The starting design is a 64-residue helical minibinder that sits against helices and loops near the C-terminal end of its target, a serine/threonine protein kinase sequence from an unclassified Halalkalibacter.

Target sequence: MEKWEHTVKSLSEVAVHSNVNNQLVSVKGIPNNYDCIGIGTDAAVFRSKVVPTYAFKVFSDDKLLKLEAERTVYERLGKSPFFPMYHGSGANFLVLSFIKGVTFYECLANGIEIPKLAINDIEKARMYALDCGLNPRDIHLKNMILTEGRAKLIDVSEYLHPGSDHRWELIKKGYHKYYEVIAGKKIPHSILEMAKRTYNQSDPAHFNTDKLIKTLSKWLQMGA

Starting design: MGYLEYFRRLIKEKGMSPKEAAKELVKYVDEKTKDPLIKRIARYFLKLFKNNPKGAKEFLNFLK

Folding the sequences together gives this model.
């Protein structure tokens, strides 16, 4: 019996409820031996004070197909340096290794440096997932974790879906072109939201990463 | 000139309020380009200064 199996009985008391319009889930009834460490649209993530090396991702009852997809992806990924280790699951939760770190979104908002090695780690993580027969996609600032100067990917349920997007290409090119200018600065949430909106409003059939970067650079250009 | 630098100068050099400067920025952008993405970004900032004082303050601090 794994150490985490002794602590999951109290997780049955937490209520995770989805909300309309892809809003964040509502969480009630967190047991005293758990802290909520993340809230998404499908699930909330808890860390046990008793077995703090584990994270427990608890899904709302209407999102169990997302749980199944994510479990399938983690089972294919196996043990890797680029993703959380999968330890098991219950009826409405996944048990993953806890990743001590901050999202790349939080790094930008708080002025925490993202080293180039962390960017290279995401490239390696994508290659690893491809080698596992998966389709690494939907990689954005909130699902890349900086941990001790290295990076890991989380929230992997999209890796079972076909098709490509331009999210990682845009982030990588943006980092290469602009990161030295913005390193150490706290990027306002309004700029991060503006960049996200600009990507989401682009036509996927005619998307051009270089054009989008050029558009954003006209806003940042100084002295011209 | 970059559009954020133009906006900053309207406030710092011409003494406009941020809301007035955002309206002027929309006019400037509409004169300089037909690119719909750039026009939408200008209007996003106008809405920011109308509707989100906390976000507006954070953004103005970044421009200093």
């Amino acid at each position: 019996m794994e150490k985490w199996e002794h602590t999951v009985k109290s997780l049955s008391e937490v209520a995770v409820h989805s909300n309309v319009n892809n809003q964040l889930v509502s969480v009630k009834g967190i047991p005293n031996n758990y802290d909520c460490i993340g809230i998404g649209t499908d699930a909330a993530v808890f860390r046990s004070k008793v077995v703090p090396t584990y994270a427990f991702k608890v899904f709302s009852d209407d999102k169990l197909l997302k749980l199944e997809a994510e479990r399938t992806v983690y089972e294919r990924l196996g043990k890797s340096p680029f993703f959380p280790m999968y330890h098991g699951s219950g009826a409405n939760f996944l048990v993953l290794s806890f990743i001590k770190g901050v999202t790349f979104y939080e790094c930008l908002a708080n002025g925490i440096e993202i080293p180039k090695l962390a960017i290279n780690d995401i490239e390696k993580a994508r290659m690893y997932a491809l080698d596992c027969g998966l389709n690494p996609r939907d990689i954005h600032l909130k699902n890349m974790i900086l941990t001790e100067g290295r990076a890991k990917l989380i929230d992997v349920s999209e890796y079972l879906h076909p098709g490509s997007d331009h999210r990682w290409e845009l982030i990588k090119k943006g980092y290469h072109k602009y990161y030295e200018v913005i390193a150490g600065k706290k990027i306002p949430h309004s700029i991060l939201e503006m960049a996200k909106r600009t990507y989401n409003q682009s036509d996927p059939a005619h998307f051009n990463t270089d054009k989008l970067i050029k558009t954003l650079s006209k806003w940042l250009q100084m002295g011209a | 000139m970059g559009y954020l630098e133009y906006f900053r100068r309207l406030i710092k050099e011409k003494g406009m309020s941020p809301k007035e400067a955002a309206k002027e920025l929309v006019k400037y952008v509409d004169e300089k380009t037909k690119d719909p993405l750039i026009k939408r970004i200008a209007r996003y900032f106008l809405k920011l200064f109308k509707n989100n004082p906390k976000g507006a303050k954070e953004f103005l601090n970044f421009l200093k």

All structures and verdicts on binding here come from prediction, and none has been checked at the bench. Residues numbered up to 64 are the binder's, and higher numbers are the target's.

The binder surrounds the target's W219 with Y3 and L4 from helix 1, L25 and V29 from helix 2, and I38, I41, A42 and F45 from helix 3. Near its N-terminus it makes backbone hydrogen bonds with K218, W219 and Q221. Y44 lies along the target helix bearing S190, M194 and R197, while E58, F59 and F62 on helix 4 cover P188, H189 and I191.

The first design, L4I/I38L/G55A, is a poorer predicted binder than the start. Positions 4 and 38 still rest against W219 and position 55 still grazes S190, but Y44 loses its packing against S190. The contacts change too little to single out a swap.

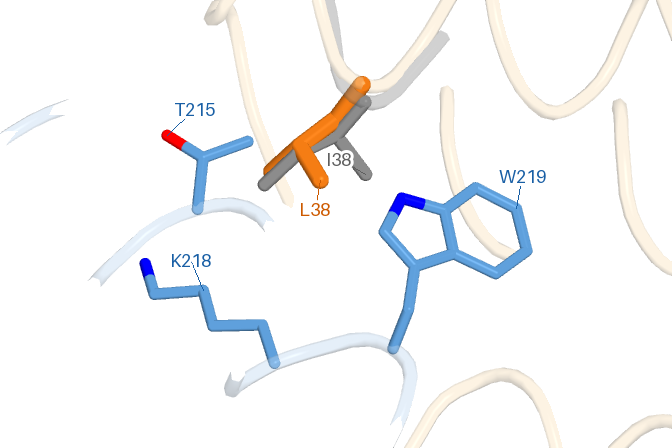
Binder swap I38L, with the old side chain in gray, the new one in orange, and target residues T215, K218 and W219 in blue. In every panel, a dashed line is a polar contact in that particular model; a bond that most other predictions lack is treated as absent in the text.

Y44H is predicted to be harmful. The tyrosine hydrogen-bonds to the S190 backbone and lies against S190, M194 and R197, whereas histidine keeps only M194. The shorter ring probably cannot span this stretch of helix, and a new contact between L37 and T215 does not compensate.

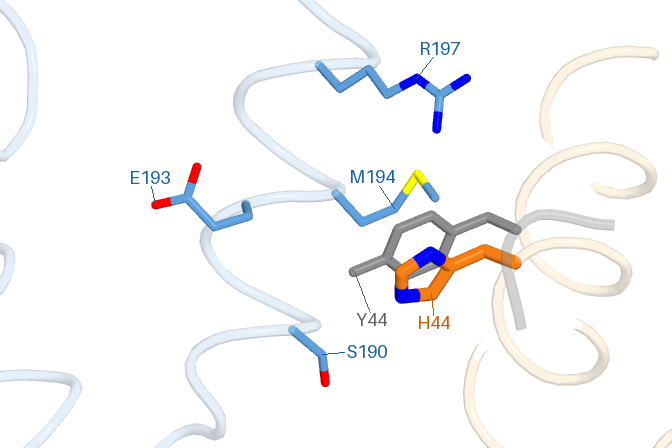
Y44H beside target residues S190, E193, M194 and R197.

Y44L is inferior by the score, and the binder can no longer be placed reliably. Leucine has neither ring nor hydroxyl, which again suggests that this site suits tyrosine's reach.

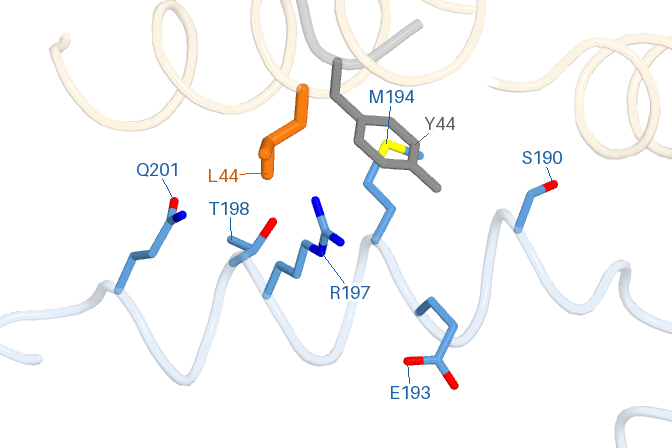
Y44L with target residues S190, E193, M194, R197, T198 and Q201.

E5S/R40S/L48S gives a poorer predicted binder, with an uncertain pose. In the parent sequence, E5 leans on M222, R40 brushes Q201 and L48 meets S190. Cutting all three back to serine plausibly strips too much from the rim of the interface.

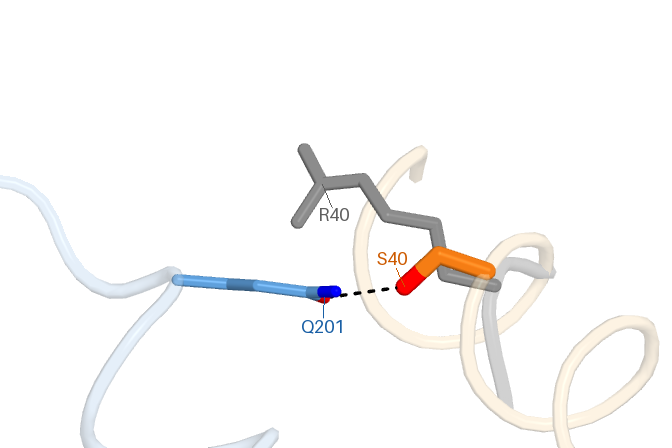
R40S next to the target's Q201.

D35Q, in the loop before helix 3, is superior by the score and becomes the parent sequence. Aspartate only skims T215, while the longer glutamine also brushes K211 and K218. Elsewhere E5 gains G223 and F62 loses I191. These light contacts do not clearly explain the gain.

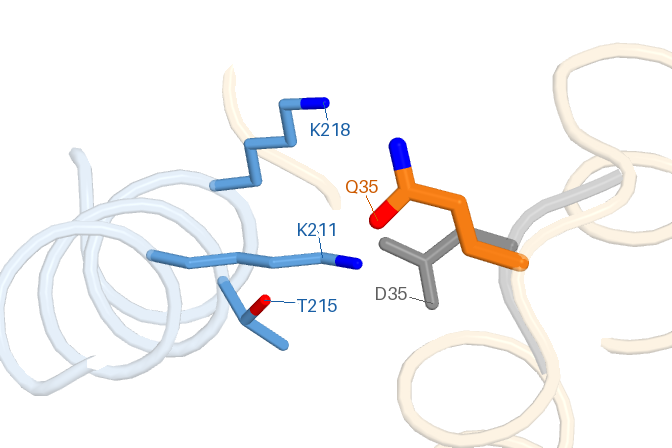
D35Q near target residues K211, T215 and K218.

On that background, L4I/I38L/I41V/F62I is a far poorer predicted binder and has no dependable pose. L4, I38 and I41 all touch W219 in the parent sequence, and F62 covers P188. Every replacement is still hydrophobic, so shape is the likely problem.

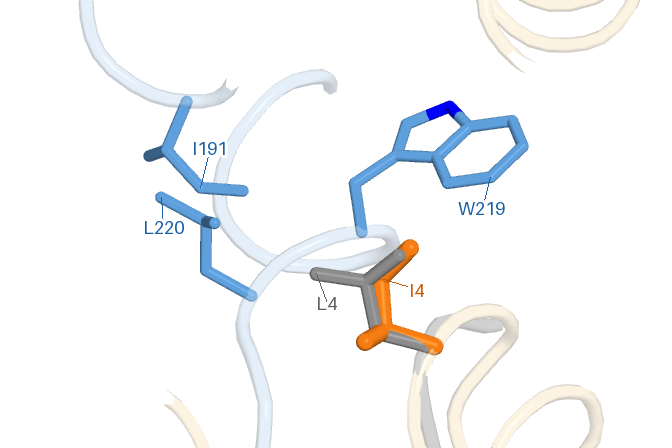
L4I laid onto the earlier design's pose, with target residues I191, W219 and L220.

I41L alone is predicted to be very harmful. Isoleucine contacts both M194 and W219, and with leucine the docking becomes uncertain. Since the two differ only in where they branch, I read this as a closely fitted site.

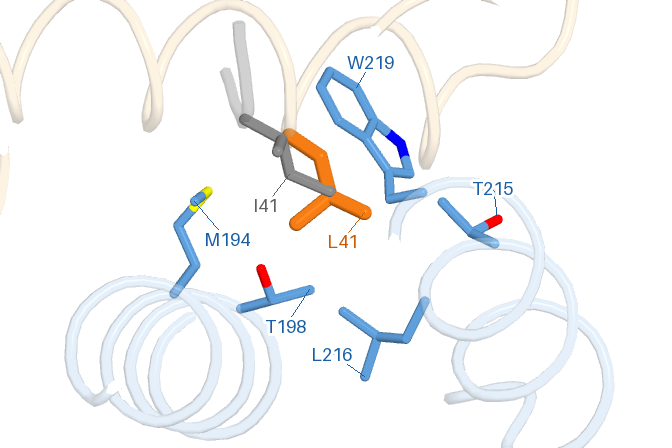
I41L among target residues M194, T198, T215, L216 and W219.

Q35D/I38D/F62Y makes a better predicted binder and is carried forward. The restored D35 now forms a salt bridge with K211. D38 trades hydrophobic contact with W219 for a hydrogen bond, presumably to the indole NH. Y62 spreads over I187, P188 and I191, where phenylalanine reaches only P188. Any of these could account for the gain, which comes despite L4 losing L220 and L37 losing Q201.

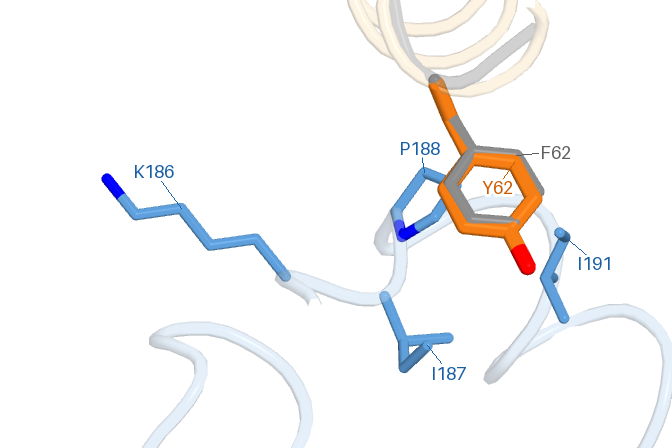
F62Y against target residues K186, I187, P188 and I191.

L25M/D35R/Y62S is far inferior by the score, and its placement is unreliable. Arginine puts a positive charge where D35 pairs with K211, serine removes the ring covering I187, P188 and I191, and methionine alters a neighbour of W219. Each is a plausible cost.

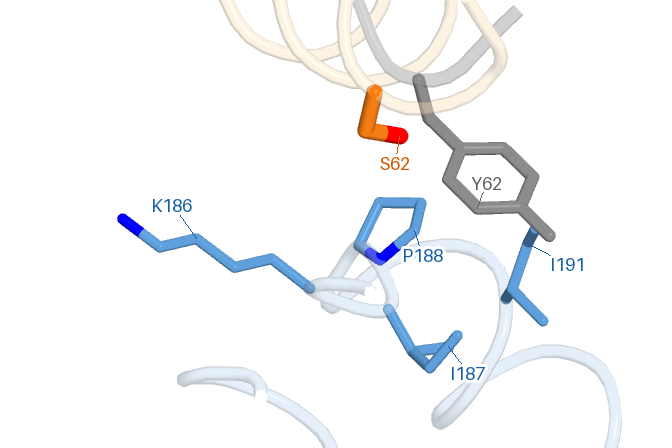
Y62S superposed on the earlier design's pose, with target residues K186, I187, P188 and I191.

M1H is predicted to be harmless but brings no gain, so the parent sequence stays. Methionine grazes A224, and histidine grazes Q221 and A224, as one might expect of a loosely engaged chain end.

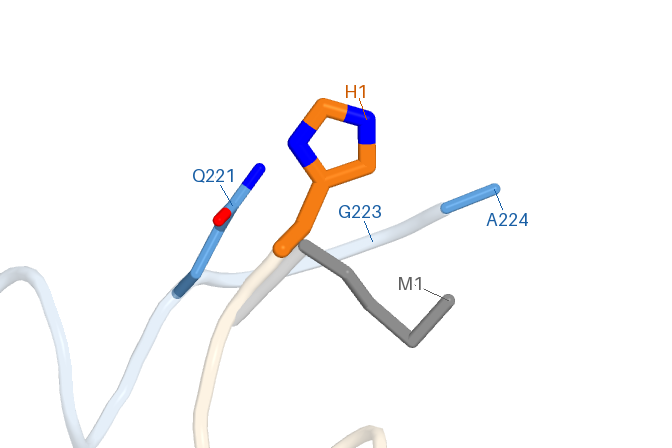
M1H near target residues Q221, G223 and A224.

The helix 1 design Y3M/L4M/E5N/R8I is a poorer predicted binder. Both methionines still touch W219, but the backbone hydrogen bonds to K218 and W219 disappear, as does the packing against K218. N5 exchanges M222 and G223 for a hydrogen bond to Q221, and I8 remains peripheral. L37 picks up K211, L212 and T215, which apparently cannot make up for the loosened N-terminal pairing.

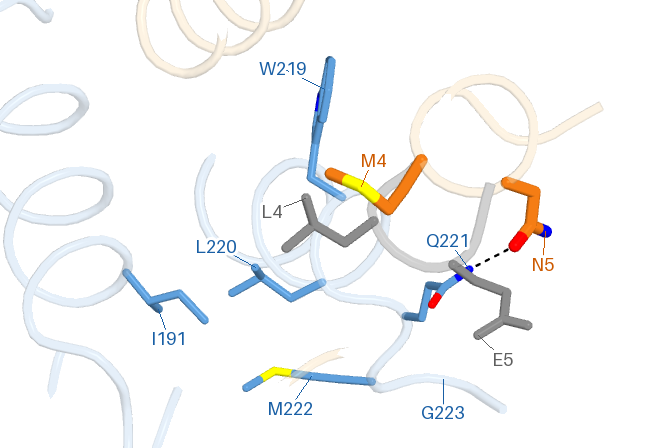
L4M and E5N with target residues I191, W219, L220, Q221, M222 and G223.

L4F/E5D/Y44F/L63F comes out far inferior by the score. F4 reaches M194 and L220 as well as W219, yet positions 3 and 4 lose their backbone hydrogen bonds and F45 leaves W219. F44 keeps E193, M194 and R197 but has no hydroxyl for the S190 backbone. D5 and F63 both fall away from M222. The missing hydrogen bonds are likely culprits, though no swap is isolated.

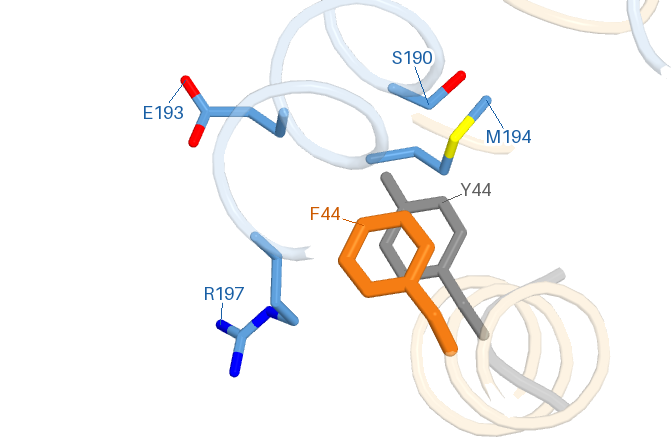
Y44F alongside target residues S190, E193, M194 and R197.

Together, M1F/E5L/F59L/L63Q are predicted to be very harmful. L59 adds P188 and S190 to its I191 contact, but F1 and L5 merely skim Q221, and Q63 makes no lasting contact. Y3 loses its backbone bond to K218, and L4 its packing against W219. Once more, a loss accompanies a disturbed start to helix 1.

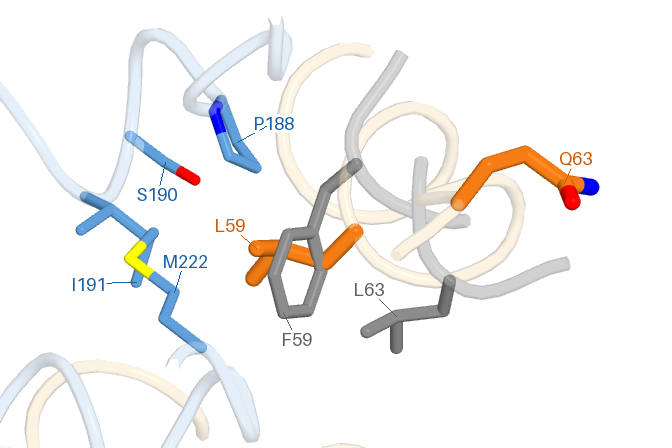
F59L and L63Q with target residues P188, S190, I191 and M222.

E5D/L37N/F45W/F59L is a better predicted binder and becomes the parent sequence. W45 keeps phenylalanine's contacts with M194 and W219 and extends to S190 and I191. D5 stays on M222 and hydrogen-bonds to the G223 backbone, while N37 and L59 retain T198 and I191, respectively. The D35 salt bridge goes, as does the packing of Y44 and L48 against S190. The broader indole spanning two target helices is an attractive explanation, but it is never tested alone. E5D and F59L also occur in much poorer designs, so those results cannot be pinned on every swap they contain.

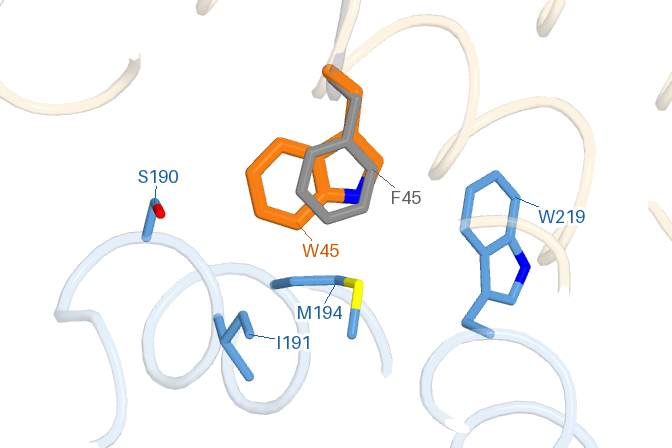
F45W among target residues S190, I191, M194 and W219.

With A42R, the design is a far poorer predicted binder and lacks a trustworthy pose. Alanine's methyl group sits directly against W219, where there is probably no room for a long, charged side chain.

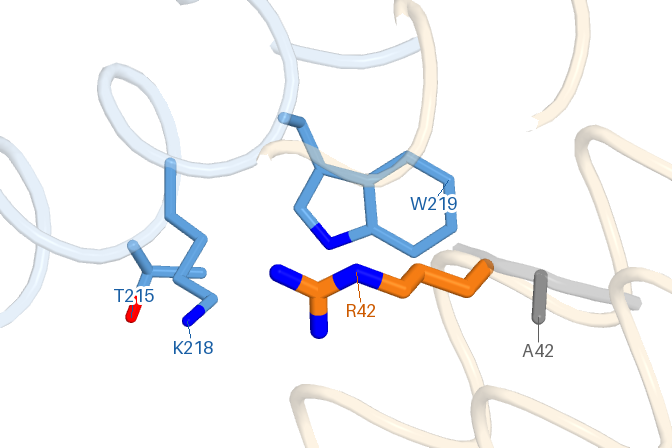
A42R laid onto the earlier design's pose, with target residues T215, K218 and W219.

R8K is about level by the score and is not kept. Either basic side chain only brushes M222, so the interface scarcely changes.

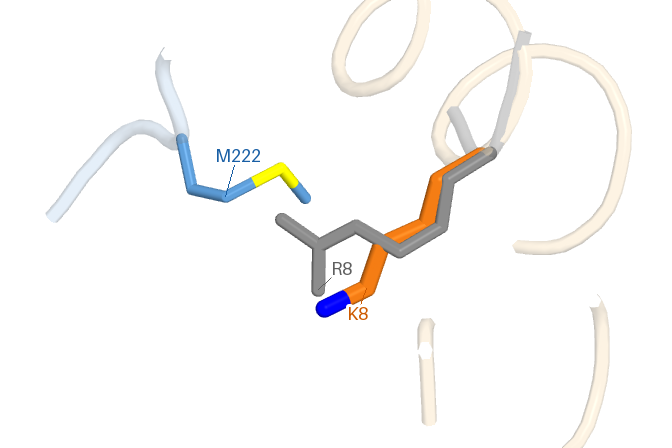
R8K beside the target's M222.

The best design overall is E5D/L37N/I38D/F45W/F59L/F62Y relative to the start. It is a far better predicted binder than the starting design, and its interface is modelled with confidence.

Final design: MGYLDYFRRLIKEKGMSPKEAAKELVKYVDEKTKDPNDKRIARYWLKLFKNNPKGAKELLNYLK

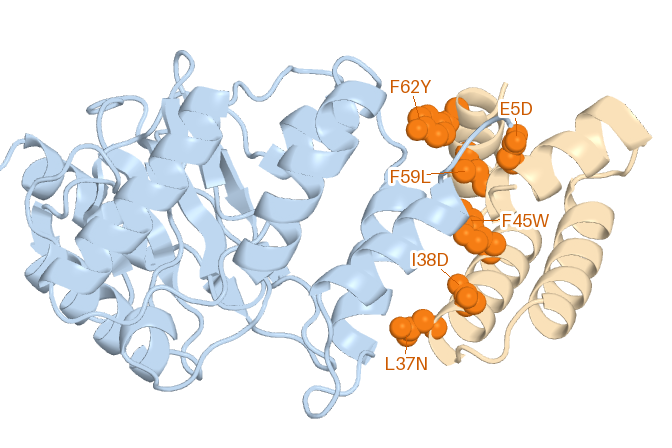
The final complex, with the target in pale blue, the binder in pale orange, and side chains that differ from the start as orange spheres.

Against this target, the predictions favor a close-fitting pocket for W219, lined by the binder's Y3, L4, L25 and V29, a β-branched isoleucine at 41 and a small alanine at 42. The best design adds a hydrogen-bonding aspartate at 38, a tryptophan at 45 that reaches I191 and M194, and a tyrosine at 62 over I187, P188 and I191, though each arrives with other swaps. Position 44 favors tyrosine, with its ring along M194 and R197 and its hydroxyl at the S190 backbone. E58 holds P188 and H189, and positions 3 and 4 pair through their backbones with K218 and W219.

Positions 1 and 8 tolerate the single swaps tried. The predictions argue against moving the branch at 41, putting a bulky charged residue at 42 or shortening 44. Less directly, they also discourage trimming the rim to serine and disturbing the backbone pairing of helix 1, even when extra hydrophobic contact comes in return.